Engineer: The target is a PTS sugar transporter subunit IIA from Vibrio. Its site is mostly a face of beta strands with neighbouring loops, and the binder is an antibody Fv, numbered sequentially along each chain.

Target: MMGEYQTKQGVLVEIFQGQVRIAMGGLVVTDKVENIHAITINALDGSSSFYLAVDDSNALLFVEDLAELEAVAQVLGIEVEKG

Starting Fv: VH: QVQLLESGAELARPGASVKLSCKASGYTFTSYFIQWVRQRPGQGLEWIGAILPLRSFTRYSQKFKGKATLTADTSSSTASMQLSSLASEDSAVYYCARSDQPALYWGQGTSVTVSS VL: DIQMTQSPSSLSASLGGKVTITCKANQDVSNYLAWYQHKPGKGPRLLIYYASKLMSGISSRFSGSGSGRDYSFSISNLEPEDAATYYCLQDLLFLGTFGGGTKLEIK

Folding the sequences together gives this model.
């Protein structure tokens, strides 16, 4: 299975046969799709922030809004985890 | 009411290890980072690390990599920090805090004393 | 790790006066910058978050500003209870760094 998505801010997410590549500026992170998590984290002012969490690199990669996070999650075939 | 209850004071010898706990209540434990901070006598605040219990994602200050190990037990809503190879400079008060970006709810602190 | 340089390390000021404390990061921290008050025998108290937002219940005499790498914190109309040590904290992507602290004395 192959898929890709590019966010409005230029984060490129690609999947091929369960391997995921995320490119963000000069940073490239790879992992198995089962090690990628779409998470929301609540902030003090009642707002939320959105991240792709990557297990093996121990990385949190910022995503601009929920719609973009949901789009990435759909391409990856994963659920958005609510905080 | 959000509460963080830290374990009791520790007295240890150099080279030993201790495990500090931070029991959370009043909120969804898995959904917030728990941060750990220390203050040595006469010194400023030092940020140690953080853990998001949902997936056990960790962040460590470079200074504390190898010294501190953060874990979380979702069944007991308890975050823990193990401090290894204790030395006198590890004598401090250690705090856990829930991060609402930034840390807002703090435990009462755990005193660790390392003496020969 | 992001380094935070807080200035000055100590400060003495008169009642009713105004003081300003700065923190400079070695990288852009995107306003994930907070200011804490810390008094002996008490836990840290959050005053300002997201660079400029005042915590509920905190006096408007406290203010924060800045962006990118450069942040400032001010206390106006100084009162005796403002004697404390103040810290900035950056926590971009939940990896935190405290500034070195500023000890404020009221004379």
């Amino acid at each position: 299975m192959m898929g890709e998505y590019q966010t409005k801010q230029g984060v490129l997410v690609e999947i091929f046969q369960g391997q995921v590549r995320i490119a963000m500026g000069g940073l490239v992170v790879t992992d198995k799709v089962e090690n990628i998590h779409a998470i929301t984290i609540n902030a003090l002012d009642g707002s939320s922030s959105f991240y792709l969490a990557v297990d093996d690199s121990n990385a949190l990669l910022f995503v601009e809004d929920l719609a973009e996070l949901e789009a990435v999650a759909q391409v990856l075939g994963i659920e958005v985890e609510k905080g | 009411q959000v509460q963080l209850l830290e374990s009791g004071a520790e007295l240890a010898r150099p080279g030993a290890s201790v495990k500090l706990s931070c029991k959370a209540s009043g909120y969804t434990f898995t959904s917030y980072f728990i941060q750990w901070v220390r203050q040595r006598p006469g010194q400023g605040l030092e940020w140690i690390g953080a853990i998001l219990p949902l997936r056990s994602f960790t962040r460590y200050s470079q200074k504390f990599k190898g010294k501190a190990t953060l874990t979380a037990d979702t069944s007991s809503s308890t975050a823990s920090m193990q401090l290894s190879s204790l030395a006198s400079e590890d004598s401090a008060v250690y705090y856990c805090a829930r991060s609402d970006q930034p840390a807002l709810y703090w435990g009462q602190g755990t005193s660790v004393t390392v003496s020969s | 790790d992001i380094q935070m340089t807080q200035s000055p390390s100590s400060l003495s000021a008169s009642l009713g006066g105004k003081v300003t404390i700065t923190c400079k990061a070695n990288q852009d921290v995107s306003n994930y910058l907070a200011w804490y008050q810390h008094k002996p025998g008490k836990g840290p108290r959050l005053l300002i978050y997201y660079a400029s937002k005042l915590m509920s219940g905190i006096s408007s005499r406290f203010s924060g500003s800045g962006s990118g790498r450069d942040y400032s914190f001010s206390i106006s109309n100084l009162e005796p209870e403002d004697a404390a040590t103040y810290y900035c904290l950056q926590d971009l992507l939940f990896l935190g760094t405290f500034g070195g602290g500023t000890k404020l004395e009221i004379k």

How is each variant judged?

Analyst: It is compared with the parent, the best design so far. All structures and outcomes here are computed, with no experimental measurement behind them.

Engineer: What happens with heavy Arg55Tyr in CDR-H2 and light Tyr32Ser in CDR-L1?

Analyst: The pair is predicted to improve binding and becomes the parent. Heavy Tyr55 still rests against target His37, and replaces arginine's salt bridge to target Glu81 with packing and a hydrogen bond. Heavy Gln101 gains a hydrogen bond to the target's Asn42 backbone. Light position 32 has no stable contact either way, and this variant cannot separate the swaps' effects.

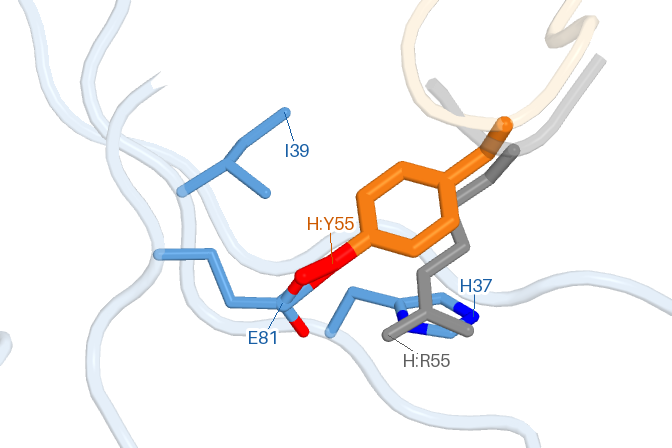
Heavy Arg55Tyr, old side chain in gray and new in orange, with target His37, Ile39 and Glu81 in blue. Here and below, any dashes link polar atoms that lie close in one sampled model; the description keeps to bonds found in a majority of the models.

Engineer: How about heavy Leu52Tyr and Tyr55Met in CDR-H2, with Leu104Met in CDR-H3?

Analyst: Computed binding goes down, so the parent stays. Its heavy Leu52 grazes target Ile39 and Ile41, and heavy Leu104 grazes target Leu44. Tyrosine might crowd the isoleucines, and methionine cannot reproduce heavy Tyr55's hydrogen bond, but there is no reliable pose to check either idea.

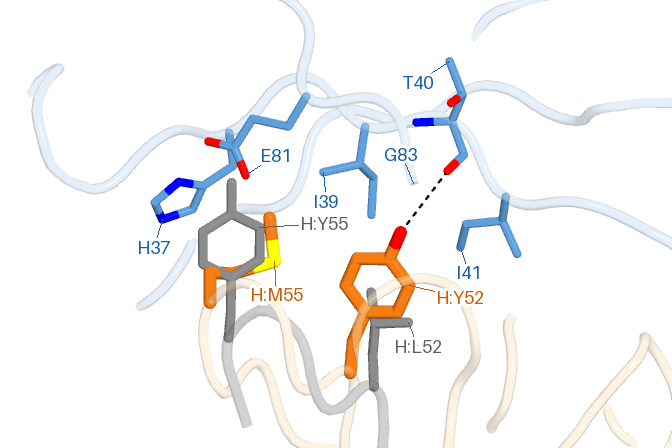
Heavy Tyr55Met and Leu52Tyr near target His37, Ile39, Ile41 and Glu81.

Engineer: And heavy Leu54Ser in CDR-H2 with Asp100Asn in CDR-H3?

Analyst: They are expected to hurt badly. In the parent, heavy Leu54 lies against target Glu81, while heavy Asp100 meets target Leu44 through packing and a backbone hydrogen bond. The variant's placement is uncertain; either the lost bulk or the lost charge could matter.

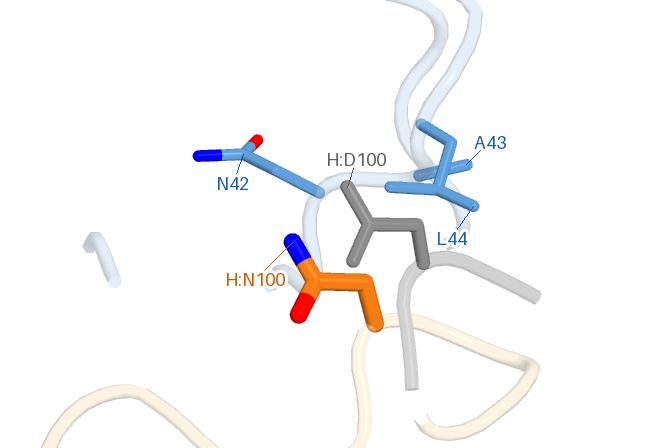
Heavy Asp100Asn beside target Asn42, Ala43 and Leu44.

Engineer: What about heavy Ser31Asn in CDR-H1, heavy Tyr55Thr, and light Phe94Met in CDR-L3?

Analyst: This set is predicted to destabilize the complex greatly. It alters a small residue touching target Gly83 and removes two rings: heavy Tyr55 from target His37 and Glu81, and light Phe94 from target Ile41, Tyr51 and Leu60. Lost packing is plausible, but the new contacts are unresolved and no single swap can be blamed.

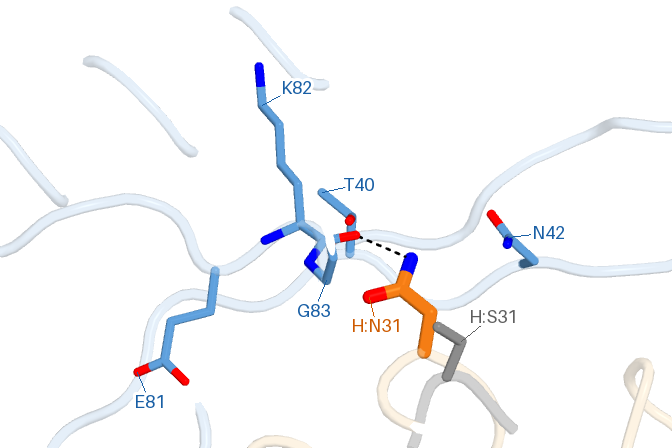
Heavy Ser31Asn with target Asn42, Glu81 and Gly83.

Engineer: Suppose the swaps are heavy Tyr32Phe in CDR-H1, heavy Gln101Tyr in CDR-H3 and light Leu33Val in CDR-L1.

Analyst: Computed binding falls steeply, leaving no dependable pose. The parent's heavy Gln101 touches target Ala43 and hydrogen-bonds to Ser49 and the Asn42 backbone, an arrangement a bulky ring may not fit. Heavy Tyr32 also leans on target Asn42, while light Leu33 makes no lasting contact.

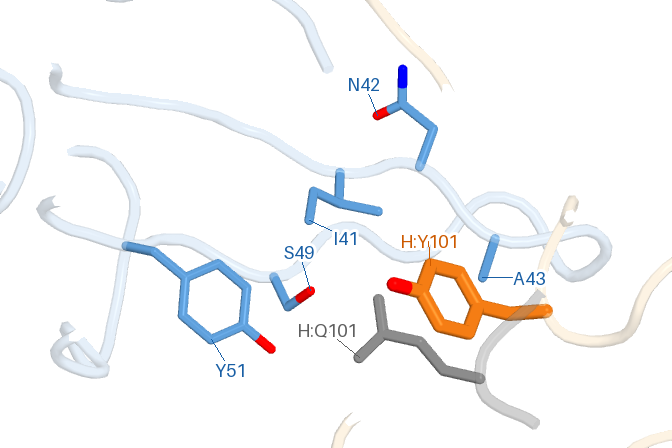
Heavy Gln101Tyr among target Asn42, Ala43, Ser49 and Tyr51.

Engineer: What does heavy Tyr55Arg do alone?

Analyst: The reversal is expected to help, and it is carried forward. Arginine keeps the packing on target His37 and restores the Glu81 salt bridge, suggesting that a positive charge suits this spot better than a neutral hydrogen bond. Heavy Ser31 also gains a hydrogen bond to the target's Gly83 backbone. Only light Tyr32Ser now differs from the start, so that swap is itself predicted to help, though direct contacts do not explain why.

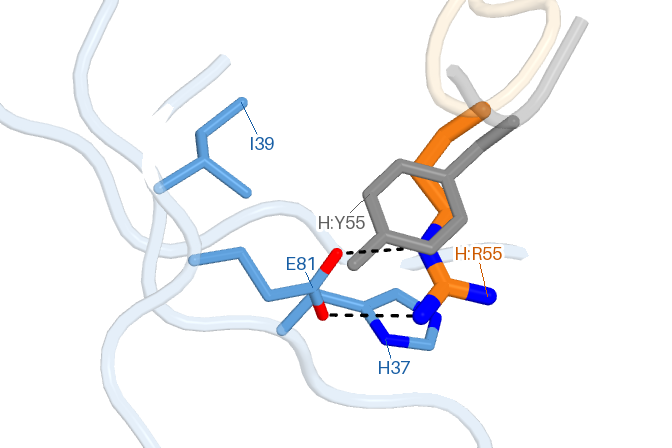
Heavy Tyr55Arg beside target His37, Ile39 and Glu81.

Engineer: And heavy Gln101His?

Analyst: It is predicted to impair binding severely. The variant cannot be placed with confidence, but histidine's rigid ring probably cannot reach both target Ser49 and the Asn42 backbone as glutamine's flexible amide does. Polarity alone seems insufficient.

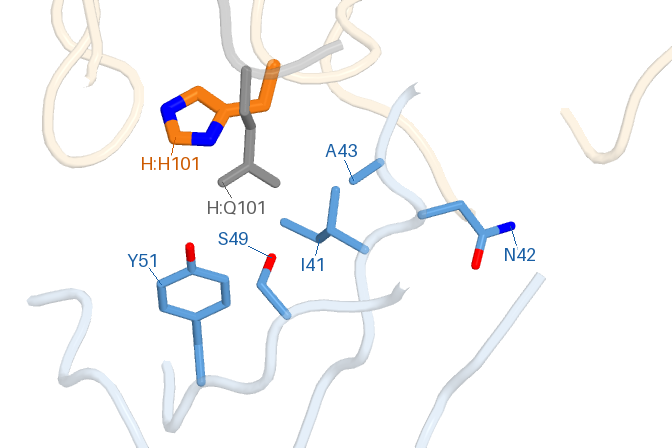
Heavy Gln101His with target Asn42, Ala43 and Ser49.

Engineer: What of heavy Gln101Gly and Ala103Pro in CDR-H3, with light Ser32Tyr?

Analyst: Computed binding drops sharply, and the pose is unclear. Glycine removes the side chain that reaches target Asn42, Ala43 and Ser49, so the result fits a need for glutamine. The other two positions have no steady contacts in the parent, but their swaps could still contribute.

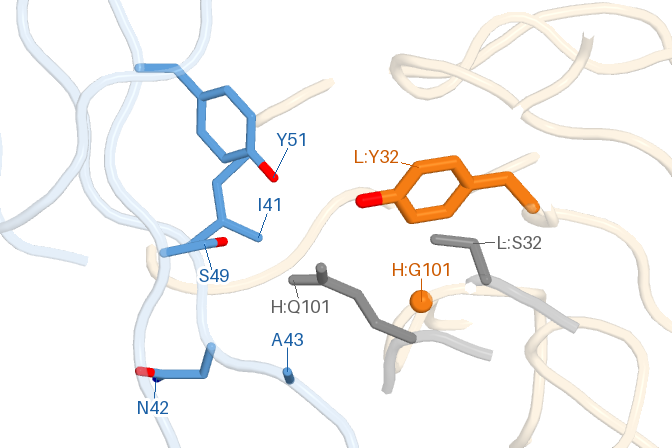
Heavy Gln101Gly and light Ser32Tyr, with target Asn42, Ala43 and Ser49.

Engineer: How do heavy Thr30Leu in CDR-H1 and heavy Leu54Gln and Thr58Ser in CDR-H2 fare?

Analyst: Together they are expected to hurt. Heavy position 30 loses its faint touch on target Gly83, and heavy position 54 leaves Gly83 to pack and hydrogen-bond with target Glu81. Heavy Ser58 keeps the backbone bond to target Asn58, and heavy Arg55 adds a hydrogen bond to target His37. The new bonds may not repay the packing lost around Gly83.

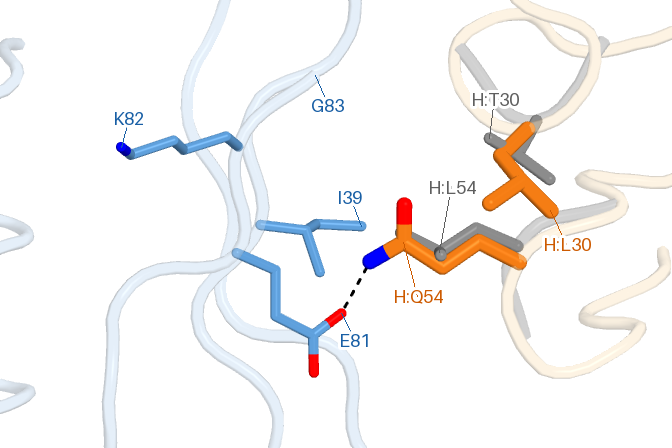
Heavy Leu54Gln and Thr30Leu near target Ile39, Glu81 and Gly83.

Engineer: What about heavy Tyr32Phe by itself?

Analyst: That is predicted to destabilize the complex substantially. Without its hydroxyl, the ring only brushes target Asn42. Heavy Ser31 loses its backbone hydrogen bond with that residue, and heavy Leu52 loses its packing on target Ile41. The hydroxyl may help seat the loop along the target strand.

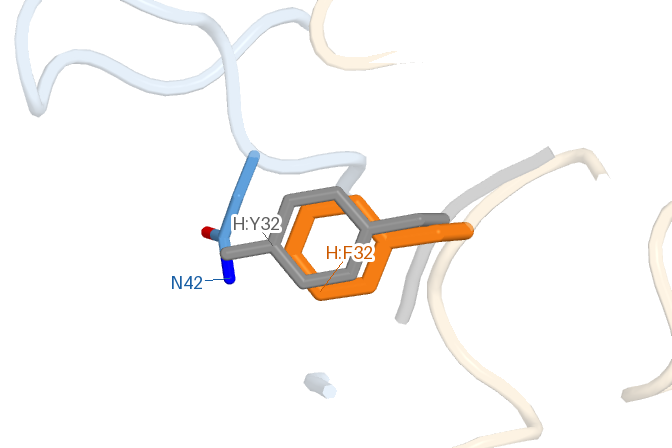
Heavy Tyr32Phe beside target Asn42.

Engineer: And heavy Phe57Tyr in CDR-H2?

Analyst: Computed binding goes up, making this the parent. Phenylalanine lies against target Ala53 and Asn58; tyrosine packs against Ala53, Asp55 and Leu60 and hydrogen-bonds to Asp55. Heavy Arg59 also gains a hydrogen bond to target Asn58. A ring with a polar tip seems to suit a hydrophobic patch with an acidic edge.

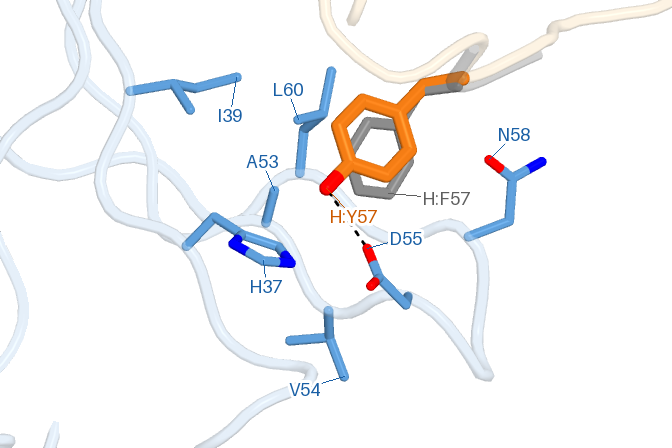
Heavy Phe57Tyr with target Ala53, Asp55, Asn58 and Leu60.

Engineer: What does light Phe94Leu do?

Analyst: It is predicted to impair binding. Phenylalanine spans target Ile41, Tyr51 and Leu60, whereas the smaller leucine reaches only Tyr51. The heavy chain gains some contacts, but loses others, including its Tyr57's packing on target Asp55 and its Arg59's bond to the target's Asn58 backbone. In this parent, leucine appears to leave the patch poorly covered.

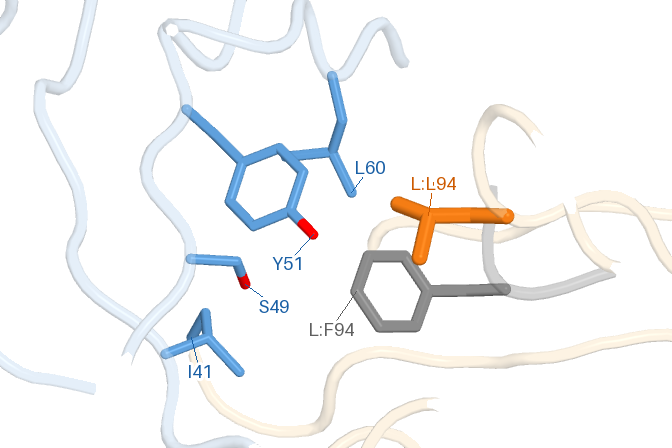
Light Phe94Leu near target Ile41, Tyr51 and Leu60.

Engineer: How about heavy Arg59Met in CDR-H2 with light Ser32Tyr?

Analyst: The pair is expected to hurt greatly, and no trustworthy pose emerges. Methionine cannot make arginine's hydrogen bonds to target Asn58, and the light swap undoes an earlier predicted gain. Their shares of the loss cannot be separated.

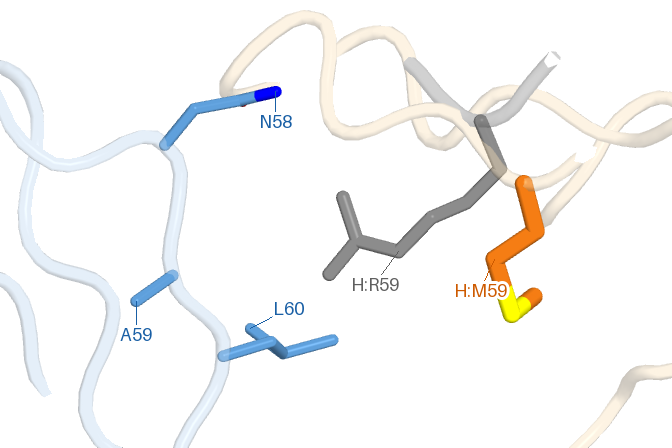
Heavy Arg59Met beside target Asn58, Ala59 and Leu60.

Engineer: And heavy Asp100Trp?

Analyst: Computed binding goes far down. Aspartate sits against target Leu44 with their backbones hydrogen-bonded. A large indole might disrupt that close approach, or the charge may matter, as the Asp100Asn variant also lacks it. The new geometry is too uncertain to decide.

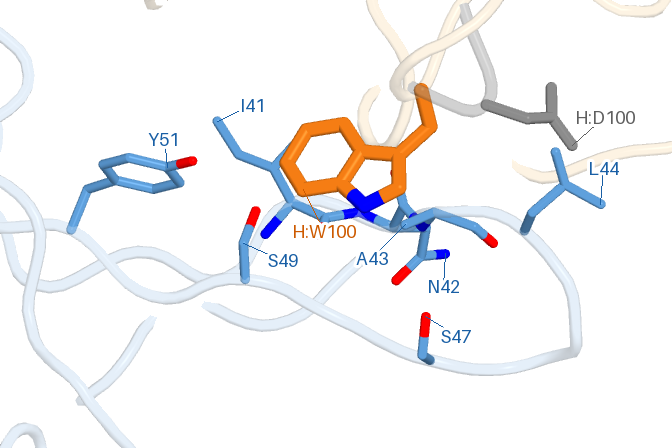
Heavy Asp100Trp laid onto the parent's pose, with target Asn42, Ala43 and Leu44.

Engineer: What happens with heavy Arg59Met, heavy Ala103Pro and light Phe94Leu together?

Analyst: The combination is predicted to stabilize the complex, and all three are kept. Heavy Met59 gives up the hydrogen bonds to target Asn58 and just grazes Leu60. Light Leu94 loses target Ile41 but holds Tyr51 and Leu60. Heavy Pro103, like the alanine, has no steady contact, though it may stiffen CDR-H3.

Elsewhere, heavy Thr30 gains a hydrogen bond to the target's Gly83 backbone, heavy Tyr32 gains one to target Asn42, and heavy Phe33 reaches target Tyr51, while heavy Ser31 and Tyr57 lose some packing. Each swap also appears in a losing variant, so context seems to matter, and none earns the credit alone.

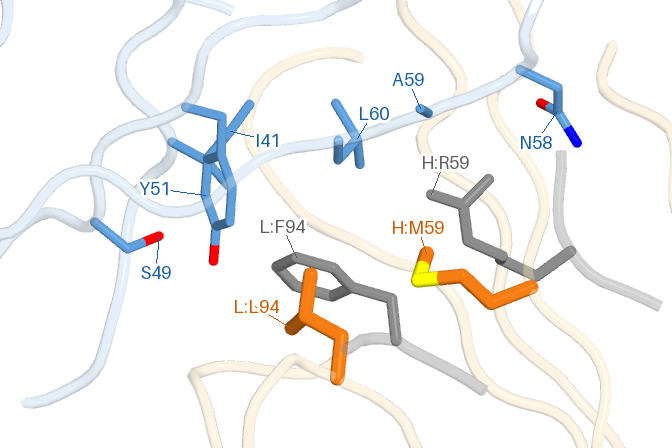
Light Phe94Leu and heavy Arg59Met with target Ile41, Tyr51, Asn58 and Leu60.

Engineer: Which design is best overall?

Analyst: That one, with a confidently modelled interface and predicted binding far better than the start's. It carries heavy Phe57Tyr, Arg59Met and Ala103Pro, plus light Tyr32Ser and Phe94Leu.

Final Fv: VH: QVQLLESGAELARPGASVKLSCKASGYTFTSYFIQWVRQRPGQGLEWIGAILPLRSYTMYSQKFKGKATLTADTSSSTASMQLSSLASEDSAVYYCARSDQPPLYWGQGTSVTVSS VL: DIQMTQSPSSLSASLGGKVTITCKANQDVSNSLAWYQHKPGKGPRLLIYYASKLMSGISSRFSGSGSGRDYSFSISNLEPEDAATYYCLQDLLLLGTFGGGTKLEIK

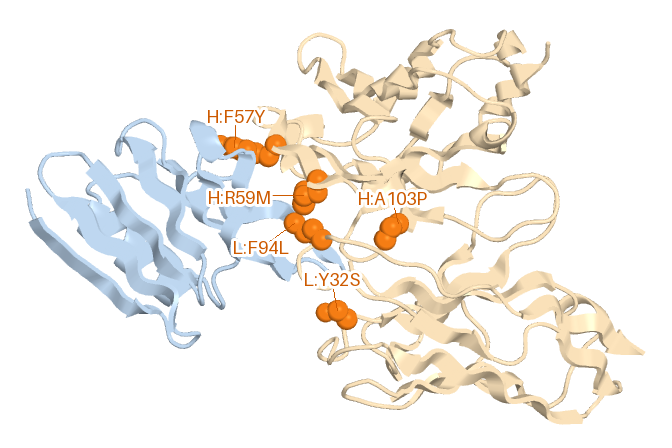
The final complex, target in pale blue and binder in pale orange, with side chains that differ from the start as orange spheres.

Engineer: So what does this target want from a binder?

Analyst: The predictions favor a close polar fit along target Asn42 to Leu44: serine at heavy 31 and aspartate at heavy 100 pairing with its backbone, tyrosine at heavy 32, and glutamine at heavy 101 also reaching target Ser49 and Tyr51. They favor hydrophobic cover over target Ile41, Tyr51, Leu60 and Phe62, supplied by heavy Phe33 and Leu52 and light Leu93 and Leu94, with light Tyr49 and Met55 against target Leu44.

Around that core, they prefer arginine at heavy 55 for target Glu81, tyrosine at heavy 57 for target Asp55, leucine at heavy 54 near target Gly83, and serine over tyrosine at light 32. They disfavor rings at heavy 100 or 101 and removing heavy Tyr32's hydroxyl. Leucine at light 94 comes out ahead only alongside heavy Met59 and Pro103, so those swaps are best treated as a set.